Mutations in a minibinder designed against GrpE

The target is the nucleotide exchange factor GrpE from Actinomycetes.

Target sequence: MSGTEQGGTASDHAVETTLETTIADELLDQALAERRALVQLCLYALDRARSAGVVERLEEGLAAIGVTAVRPDGERFDPSRHEAGGTVPTPDASLDGVVAETEVVGFADRGRTLRAPIVTVYTAR

Starting binder sequence: MSEEEEELILELKMDMAKVLKHDLSIMEEMIEKAKEGVPDDEIDFDIVADLGEIYNEFKPSLEKFIKEIEEEEEEEEEEEEEEEE

Modelled complex:
């Protein structure tokens, strides 16, 4: 939505970076931003849709374009990839630090994290 | 500024155009299928309508980018054919 006539880029852009900042091409930058905006709108819709049919269509379409859901239920909690939203006690010590439930589904775009999932983690006791 | 760098940049742009072309096709189909199954729920109806509206705003700009890169590719192919003769 920006209508600015600023044409320059910061001098610290590097050629070695592939897609997002290496090429000073305004049309490419706009196209990528628009795709990103569309993806974000799809995630917003997915979070709020109430019917299983709409949710299923959106998630399938997103996966087909490389935007995949991250639901690490049963995996070991990894603070570099997950956000803890809470804990739940367990009498099973082997579950300590294991993800019990995904509260908010995360997403990655061809391996690049768009948002980390928010999870509940088991704690022994 | 080497010719090798220019060729790499064009290849990256072509890869992105292919990705975007594929993504547009999928998004269009996804939205149309969601519209066909729009439920009685007012929130879901509004969500699908809004998504379709934004998609239609972005589609022409994305298609313009794709077309311009495809034209740039055609120019590069003509230069290669002239050198090989």
């Amino acid at each position: 939505m920006s209508g600015t006539e600023q044409g320059g880029t910061a001098s610290d852009h590097a050629v070695e970076t592939t897609l997002e900042t290496t090429i000073a091409d305004e049309l490419l930058d706009q196209a990528l931003a628009e795709r990103r905006a569309l993806v974000q709108l799809c995630l917003y819709a997915l979070d709020r849709a109430r019917s299983a049919g709409v949710v299923e269509r959106l998630e399938e379409g997103l996966a087909a374009i490389g935007v995949t859901a991250v639901r690490p239920d049963g995996e070991r909690f990894d603070p570099s990839r997950h956000e803890a939203g809470g804990t739940v006690p367990t009498p099973d010590a082997s579950l300590d630090g294991v993800v019990a439930e995904t509260e908010v589904v995360g997403f990655a775009d061809r391996g690049r994290t768009l948002r980390a999932p928010i999870v509940t983690v088991y704690t022994a006791r | 500024m080497s010719e090798e760098e220019e060729e790499l940049i064009l290849e990256l742009k072509m890869d992105m155009a292919k990705v975007l072309k594929h993504d547009l096709s999928i998004m269009e189909e996804m939205i149309e299928k969601a519209k066909e199954g729009v439920p009685d729920d007012e929130i879901d109806f509004d969500i699908v309508a809004d998504l379709g509206e934004i998609y239609n705003e972005f589609k022409p700009s994305l298609e313009k980018f794709i077309k311009e890169i495809e034209e740039e590719e055609e120019e590069e192919e003509e230069e290669e054919e002239e050198e090989e003769e």

All structures and changes in binding described here are computed predictions, not measurements.

In the first trial, the binder's Ile26→Phe/Lys33→Asp variant is predicted to bind far worse than the starting design. On the first helix, Ile26 lies against the target's Gly61, Ala64 and Ile65, and Lys33 against its Arg57. The variant has no reliable placement, so a crowded ring and a shortened, acidic side chain are both possible causes. The starting design remains the working design.

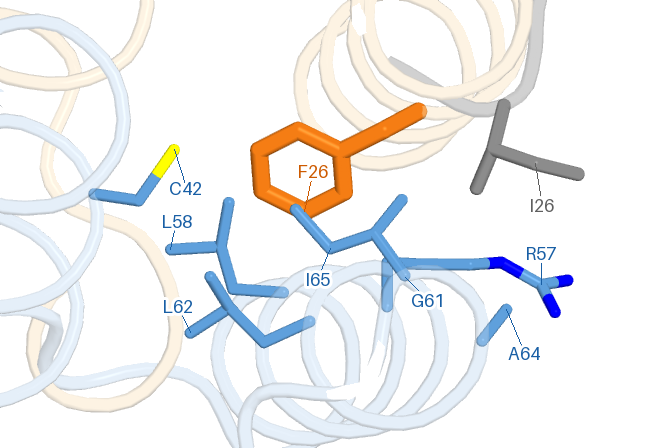
Ile26→Phe overlaid on the earlier pose near the target's Gly61, Ala64 and Ile65, with the old side chain gray, the new one orange and target residues blue. Only one of the repeated predictions is pictured each time, with dashes for its possible hydrogen bonds; the text counts only contacts that most of the models share.

For Asp23→Glu/Ile47→Trp, the prediction is much weaker binding. Asp23 forms a salt bridge with the target's Arg35, while Ile47, on the second helix, meets the target's Ala45 and Arg48. No dependable complex emerges. Glutamate keeps the charge but lengthens its reach, and tryptophan adds considerable bulk, so either could spoil the fit.

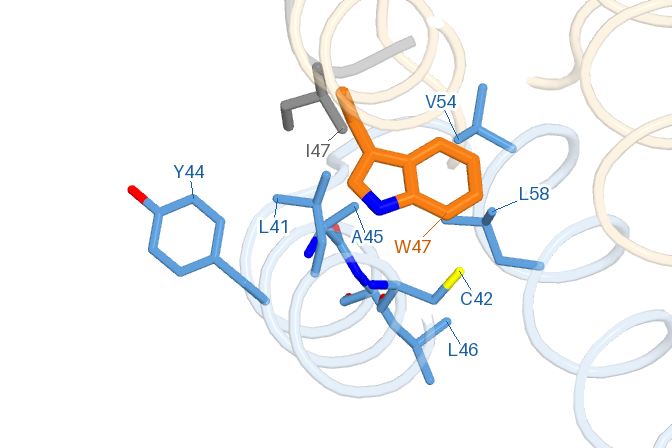
Ile47→Trp overlaid on the earlier pose, near the target's Leu41, Cys42, Ala45 and Val54.

With Met27→Leu/Ile47→Leu in place, the target is predicted to be engaged far less well than by the working design. Met27 originally touches the target's Leu38, and Ile47 its Ala45 and Arg48. Both replacements stay hydrophobic, yet the binding geometry becomes uncertain, suggesting that shape matters at one or both sites.

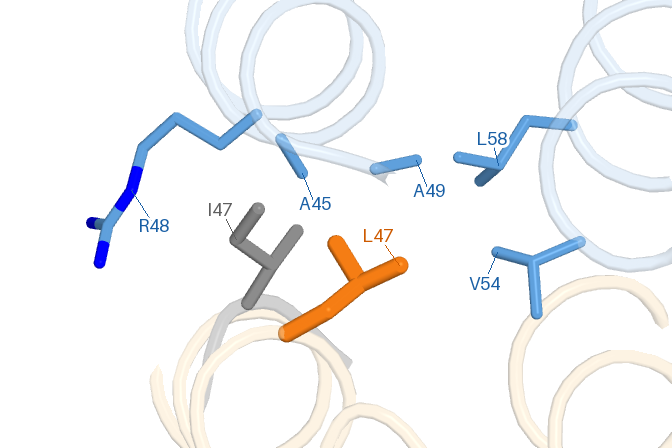
Ile47→Leu with the target's Ala45, Arg48, Ala49, Val54 and Leu58.

The Asp23→Glu/Ser61→His variant's modelled grip is much looser. The mutations alter the salt bridge partner of the target's Arg35 and replace a serine that hydrogen-bonds to the target's Gln30 and Glu34. The variant cannot be placed with confidence. Glu23 has now appeared in two large losses, but never alone.

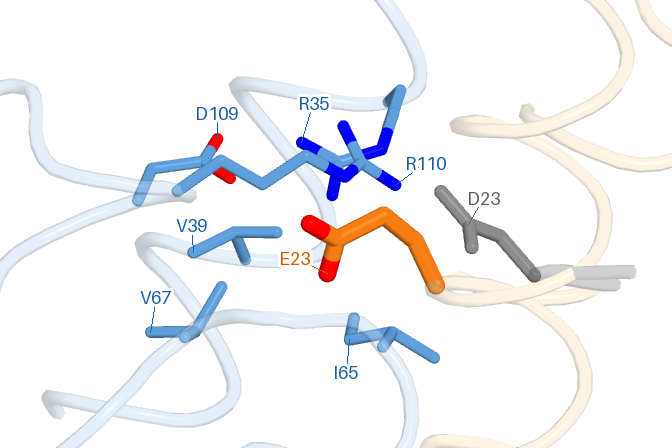
Asp23→Glu overlaid on the earlier pose, near the target's Arg35, Ile65 and Arg110.

For Met27→Arg/Asp44→Thr, the computed strength of binding falls sharply. Asp44 normally hydrogen-bonds to the backbone of Arg50 and Ser51 in a target loop. Threonine lacks its carboxylate, and Arg27 would bring a charge toward the target's nonpolar Leu38. Either could be harmful, but there is no trustworthy structure to check.

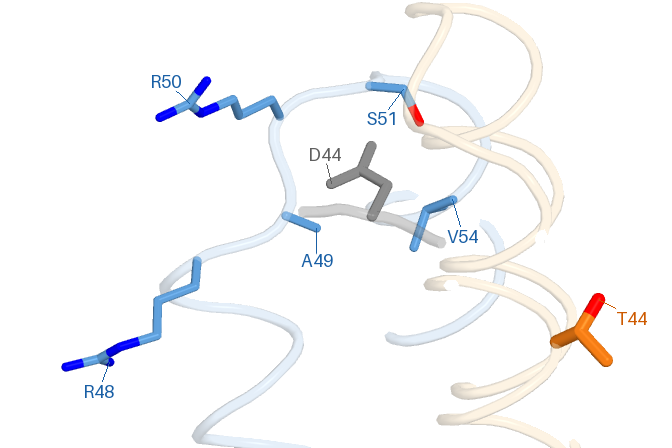
Asp44→Thr overlaid on the earlier pose, beside the target's Ala49, Arg50 and Ser51.

For the binder carrying Leu20→Trp/Phe58→Ile, association is predicted to be strongly disfavored. Leu20 rests against the target's Arg35, and Phe58 covers its Glu34, Ala37 and Leu38. One site gains a large ring while the other loses one, and the unresolved binding mode leaves their effects inseparable.

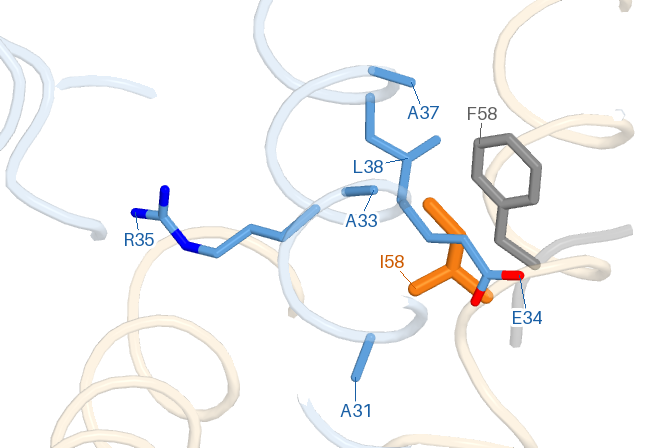
Phe58→Ile overlaid on the earlier pose, near the target's Glu34, Ala37 and Leu38.

The Gly37→Ala/Glu72→Leu variant is predicted to bind better. Neither original residue makes steady contact, whereas Ala37 meets the target's Gly53 and Leu72 grazes its Glu20. The binder's Leu20, Met27 and Leu51 also reach the target's Leu32, Ile65 and Leu58, respectively, although Ile26 leaves the target's Ala64. Alanine may fill a small gap and steady the first helix, while leucine removes a negative charge near an acidic residue. Both mutations enter the working design.

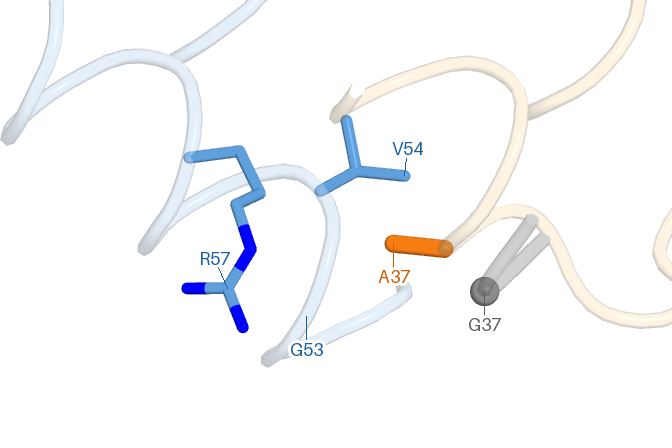
Gly37→Ala with the target's Gly53, Val54 and Arg57.

For Glu68→Lys, the prediction is stronger binding than the working design's. Lysine keeps the glutamate's contacts with the target's Ala24 and Leu27 and adds one with its Glu20. A positive side chain plausibly suits this acidic stretch, even though the binder's Ser61 loses its hydrogen bond to the target's Gln30. Lys68 is carried forward.

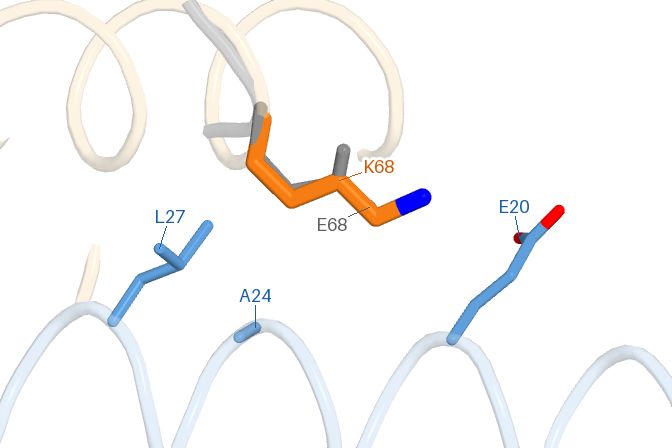
Glu68→Lys with the target's Glu20, Ala24 and Leu27.

With Leu51→Lys in place, modelled engagement of the target is far poorer. Leucine sits against the target's Leu41, Cys42 and Leu58, but lysine finds no stable partner. The binder's Asp44 also loses its hydrogen bond to the backbone of the target's Ser51. This hydrophobic patch appears unable to accommodate the charge, and Leu51 stays.

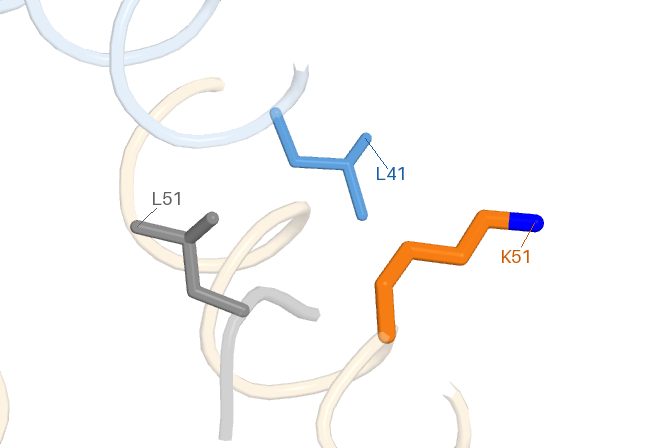
Leu51→Lys near the target's Leu41, with the old binder overlaid on the new pose.

The Ile26→Gln/Ala34→Asp variant's predicted hold is much weaker. Ile26 contacts the target's Gly61 and Ile65, and Ala34 lightly brushes its Val54, Arg57 and Leu58. No credible arrangement is found for the variant. Both mutations bring polar groups to a largely nonpolar surface, where shedding water would probably be costly.

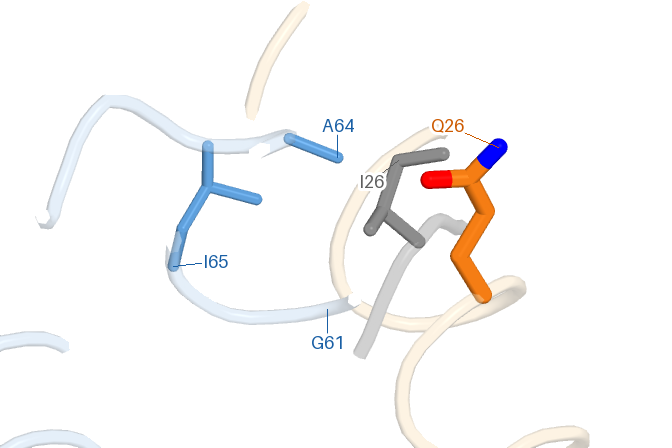
Ile26→Gln overlaid on the earlier pose, near the target's Gly61, Ala64 and Ile65.

For Val48→Asp/Phe65→Tyr, computed binding strength drops steeply. Tyr65 retains the phenylalanine's contacts with the target's Leu27 and Leu28 and adds its Ala31. Asp48, however, loses the valine's contact with the target's Val54, and the nearby binder residue Asp44 loses its hydrogen bond to the backbone of the target's Arg50. The new charge is the likelier cause, though it is not tested alone.

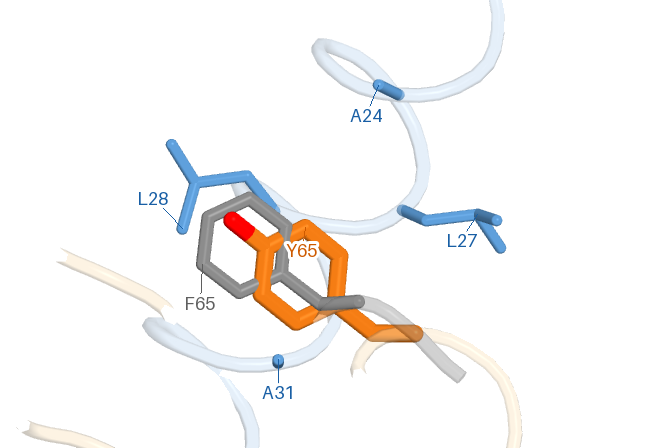
Phe65→Tyr with the target's Ala24, Leu27, Leu28 and Ala31.

With Val48→Phe/Leu51→Ala, association is predicted to be disfavored relative to the working design. Phe48 only skims the target's Val54 and Leu58, and Ala51 only its Leu38 and Leu41, replacing firmer contacts at both positions. The binder's Asp44 again loses its bond to the target's Arg50 backbone. Enlarging one side chain apparently does not compensate for shrinking its neighbor.

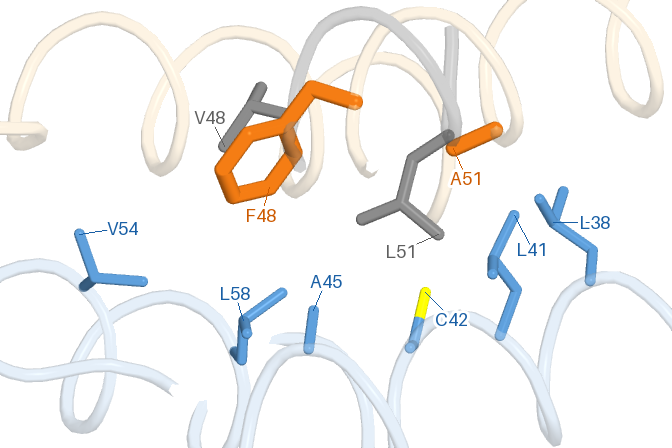
Val48→Phe/Leu51→Ala with the target's Leu38, Leu41, Cys42, Val54 and Leu58.

The Met27→Phe/Met30→Phe variant is expected to bind far worse. Phe27 still touches the target's Leu38 and Ile65, and Phe30 adds the target's Cys42 to its Leu58 and Gly61. On the second helix, however, Ile47, Leu51 and Tyr55 lose the target's Arg48, Leu58 and Leu38, respectively. The rigid rings may wedge that helix away from the target.

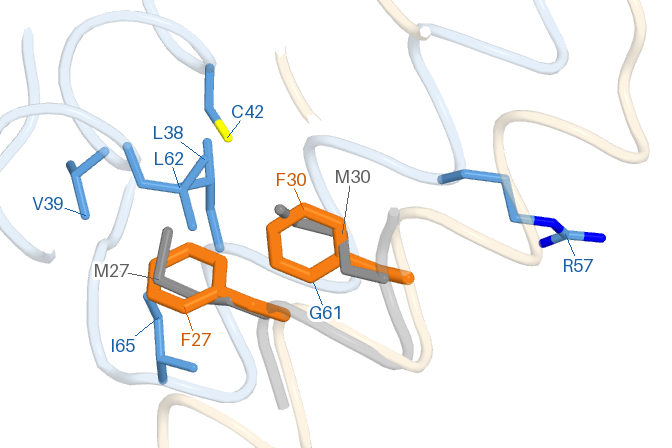
Met27→Phe/Met30→Phe with the target's Leu38, Cys42, Gly61 and Ile65.

For Ile9→Lys/Phe58→His, the prediction is improved binding. Position 9 makes no lasting target contact in either form. His58 gives up the target's Ala37, stays against its Glu34 and Leu38, and hydrogen-bonds to Glu34 as the binder's Ser61 loses that bond. A polar ring may suit this partly charged site, but Lys9 could contribute indirectly on a very acidic binder. Both mutations join the working design.

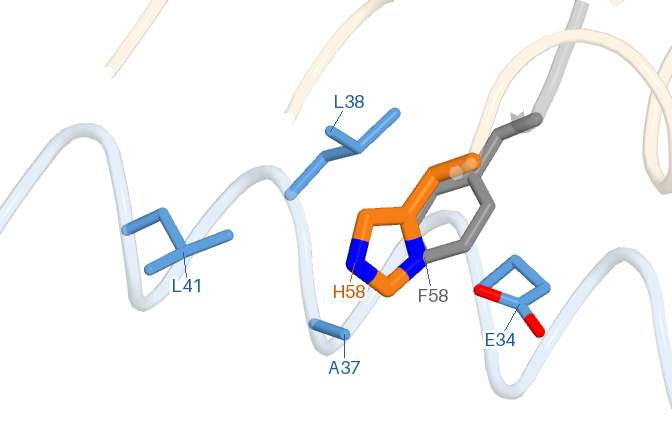
Phe58→His with the target's Glu34, Ala37, Leu38 and Leu41.

With Leu10→Ile/Met27→Leu in place, the target is predicted to be engaged about as well as by the working design. Neither residue at position 10 contacts the target steadily. Leu27 keeps the target's Ile65 but loses its Leu38, and the binder's Leu20 loses the target's Leu32. These losses appear tolerable, but the pair is not adopted.

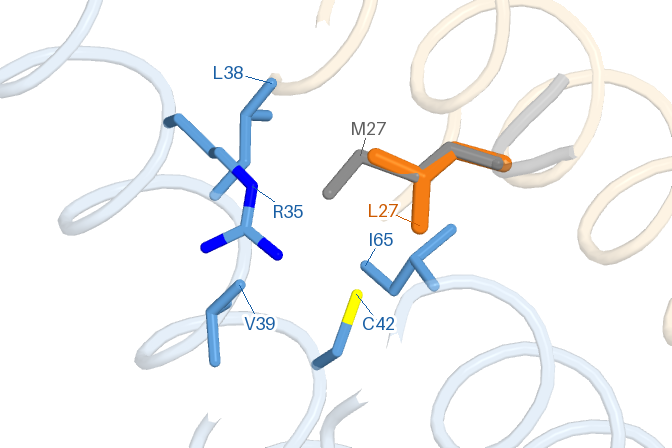
Met27→Leu with the target's Arg35, Leu38, Val39, Cys42 and Ile65.

The Glu75→Lys/Glu83→His variant's modelled grip is about unchanged. Lys75 forms a salt bridge with the target's Glu20 where glutamate had no steady contact, and His83 removes a negative charge close to the target's Glu5. These favorable-looking changes may be too exposed to water to matter. Neither is kept.

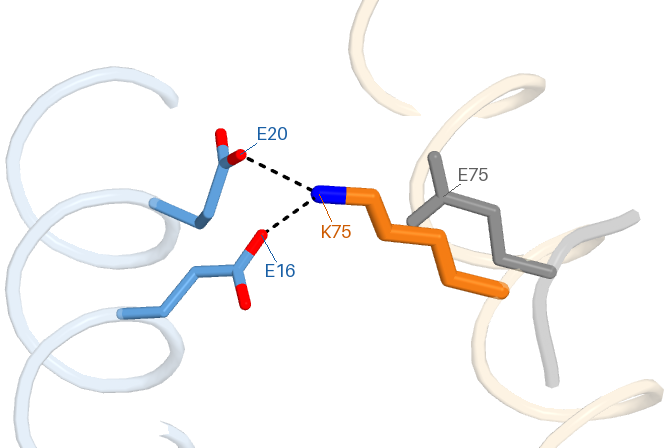
Glu75→Lys with the target's Glu16 and Glu20.

For Met27→Leu alone, predicted binding strength holds roughly steady, and Met27 is retained. Leucine again keeps the target's Ile65 and loses its Leu38. This tolerance points to Ile47→Leu as the likelier cause of the large loss in the third trial, although the surrounding design has since changed.

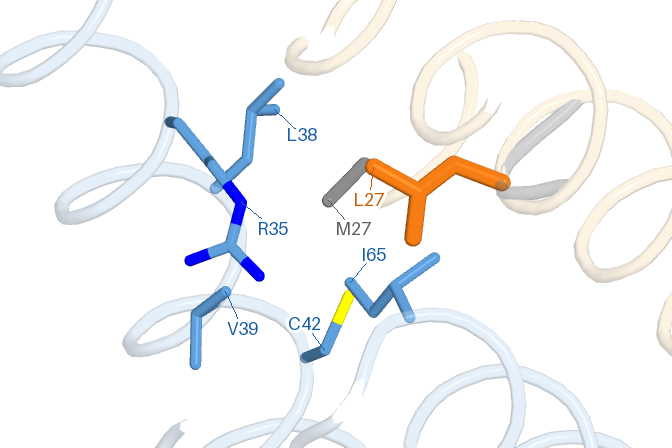
Met27→Leu as a single mutation, with the target's Leu38, Val39 and Ile65.

The best design carries Ile9→Lys/Gly37→Ala/Phe58→His/Glu68→Lys/Glu72→Leu. It is predicted to bind far better than the starting design, with a confidently modelled interface.

Final binder sequence: MSEEEEELKLELKMDMAKVLKHDLSIMEEMIEKAKEAVPDDEIDFDIVADLGEIYNEHKPSLEKFIKKIEELEEEEEEEEEEEEE

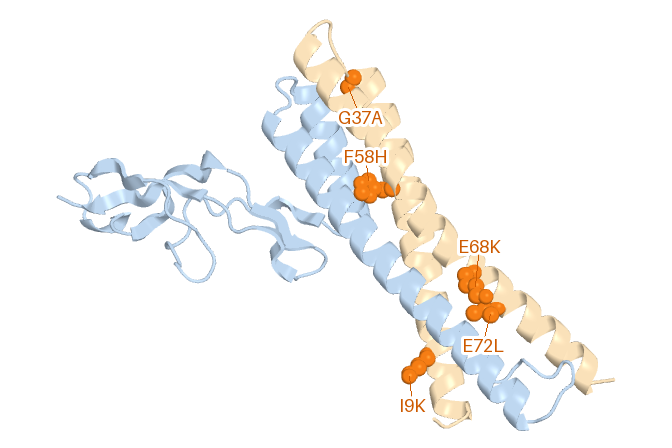
The final complex, with the target pale blue, the binder pale orange and side chains that differ from the start shown as orange spheres.

The predictions favor a binder whose two helices cover GrpE's nonpolar surface with closely fitting hydrophobic side chains. On the first, Ile26, Met27 and Met30 meet the target's Leu38, Leu58, Gly61 and Ile65, with leucine acceptable at position 27, and a small Ala37 sits by the target's Gly53. On the second, Ile47, Val48 and Leu51 meet the target's Ala45, Val54, Leu41 and Cys42, while Tyr55 and Phe65 cover its Leu38, Leu27 and Leu28.

Around this core, the favored design matches the target's polar groups. Asp23 pairs with the target's Arg35 and Arg110, Asp44 bonds to the backbone of its Arg50 and Ser51, and His58 bonds to its Glu34. Lys13 and Lys68 form salt bridges with the target's Asp25 and Glu20, and Lys68 is the only predicted gain isolated to one mutation.

The predictions argue most directly against a charge at position 51. Evidence from paired mutations also cautions against a charge at 48, polar groups at 26 and 34, added aromatic bulk in the core, and changes to Asp23, Asp44 or Ile47. Further charge matching near the binder's C-terminus brings no clear predicted benefit.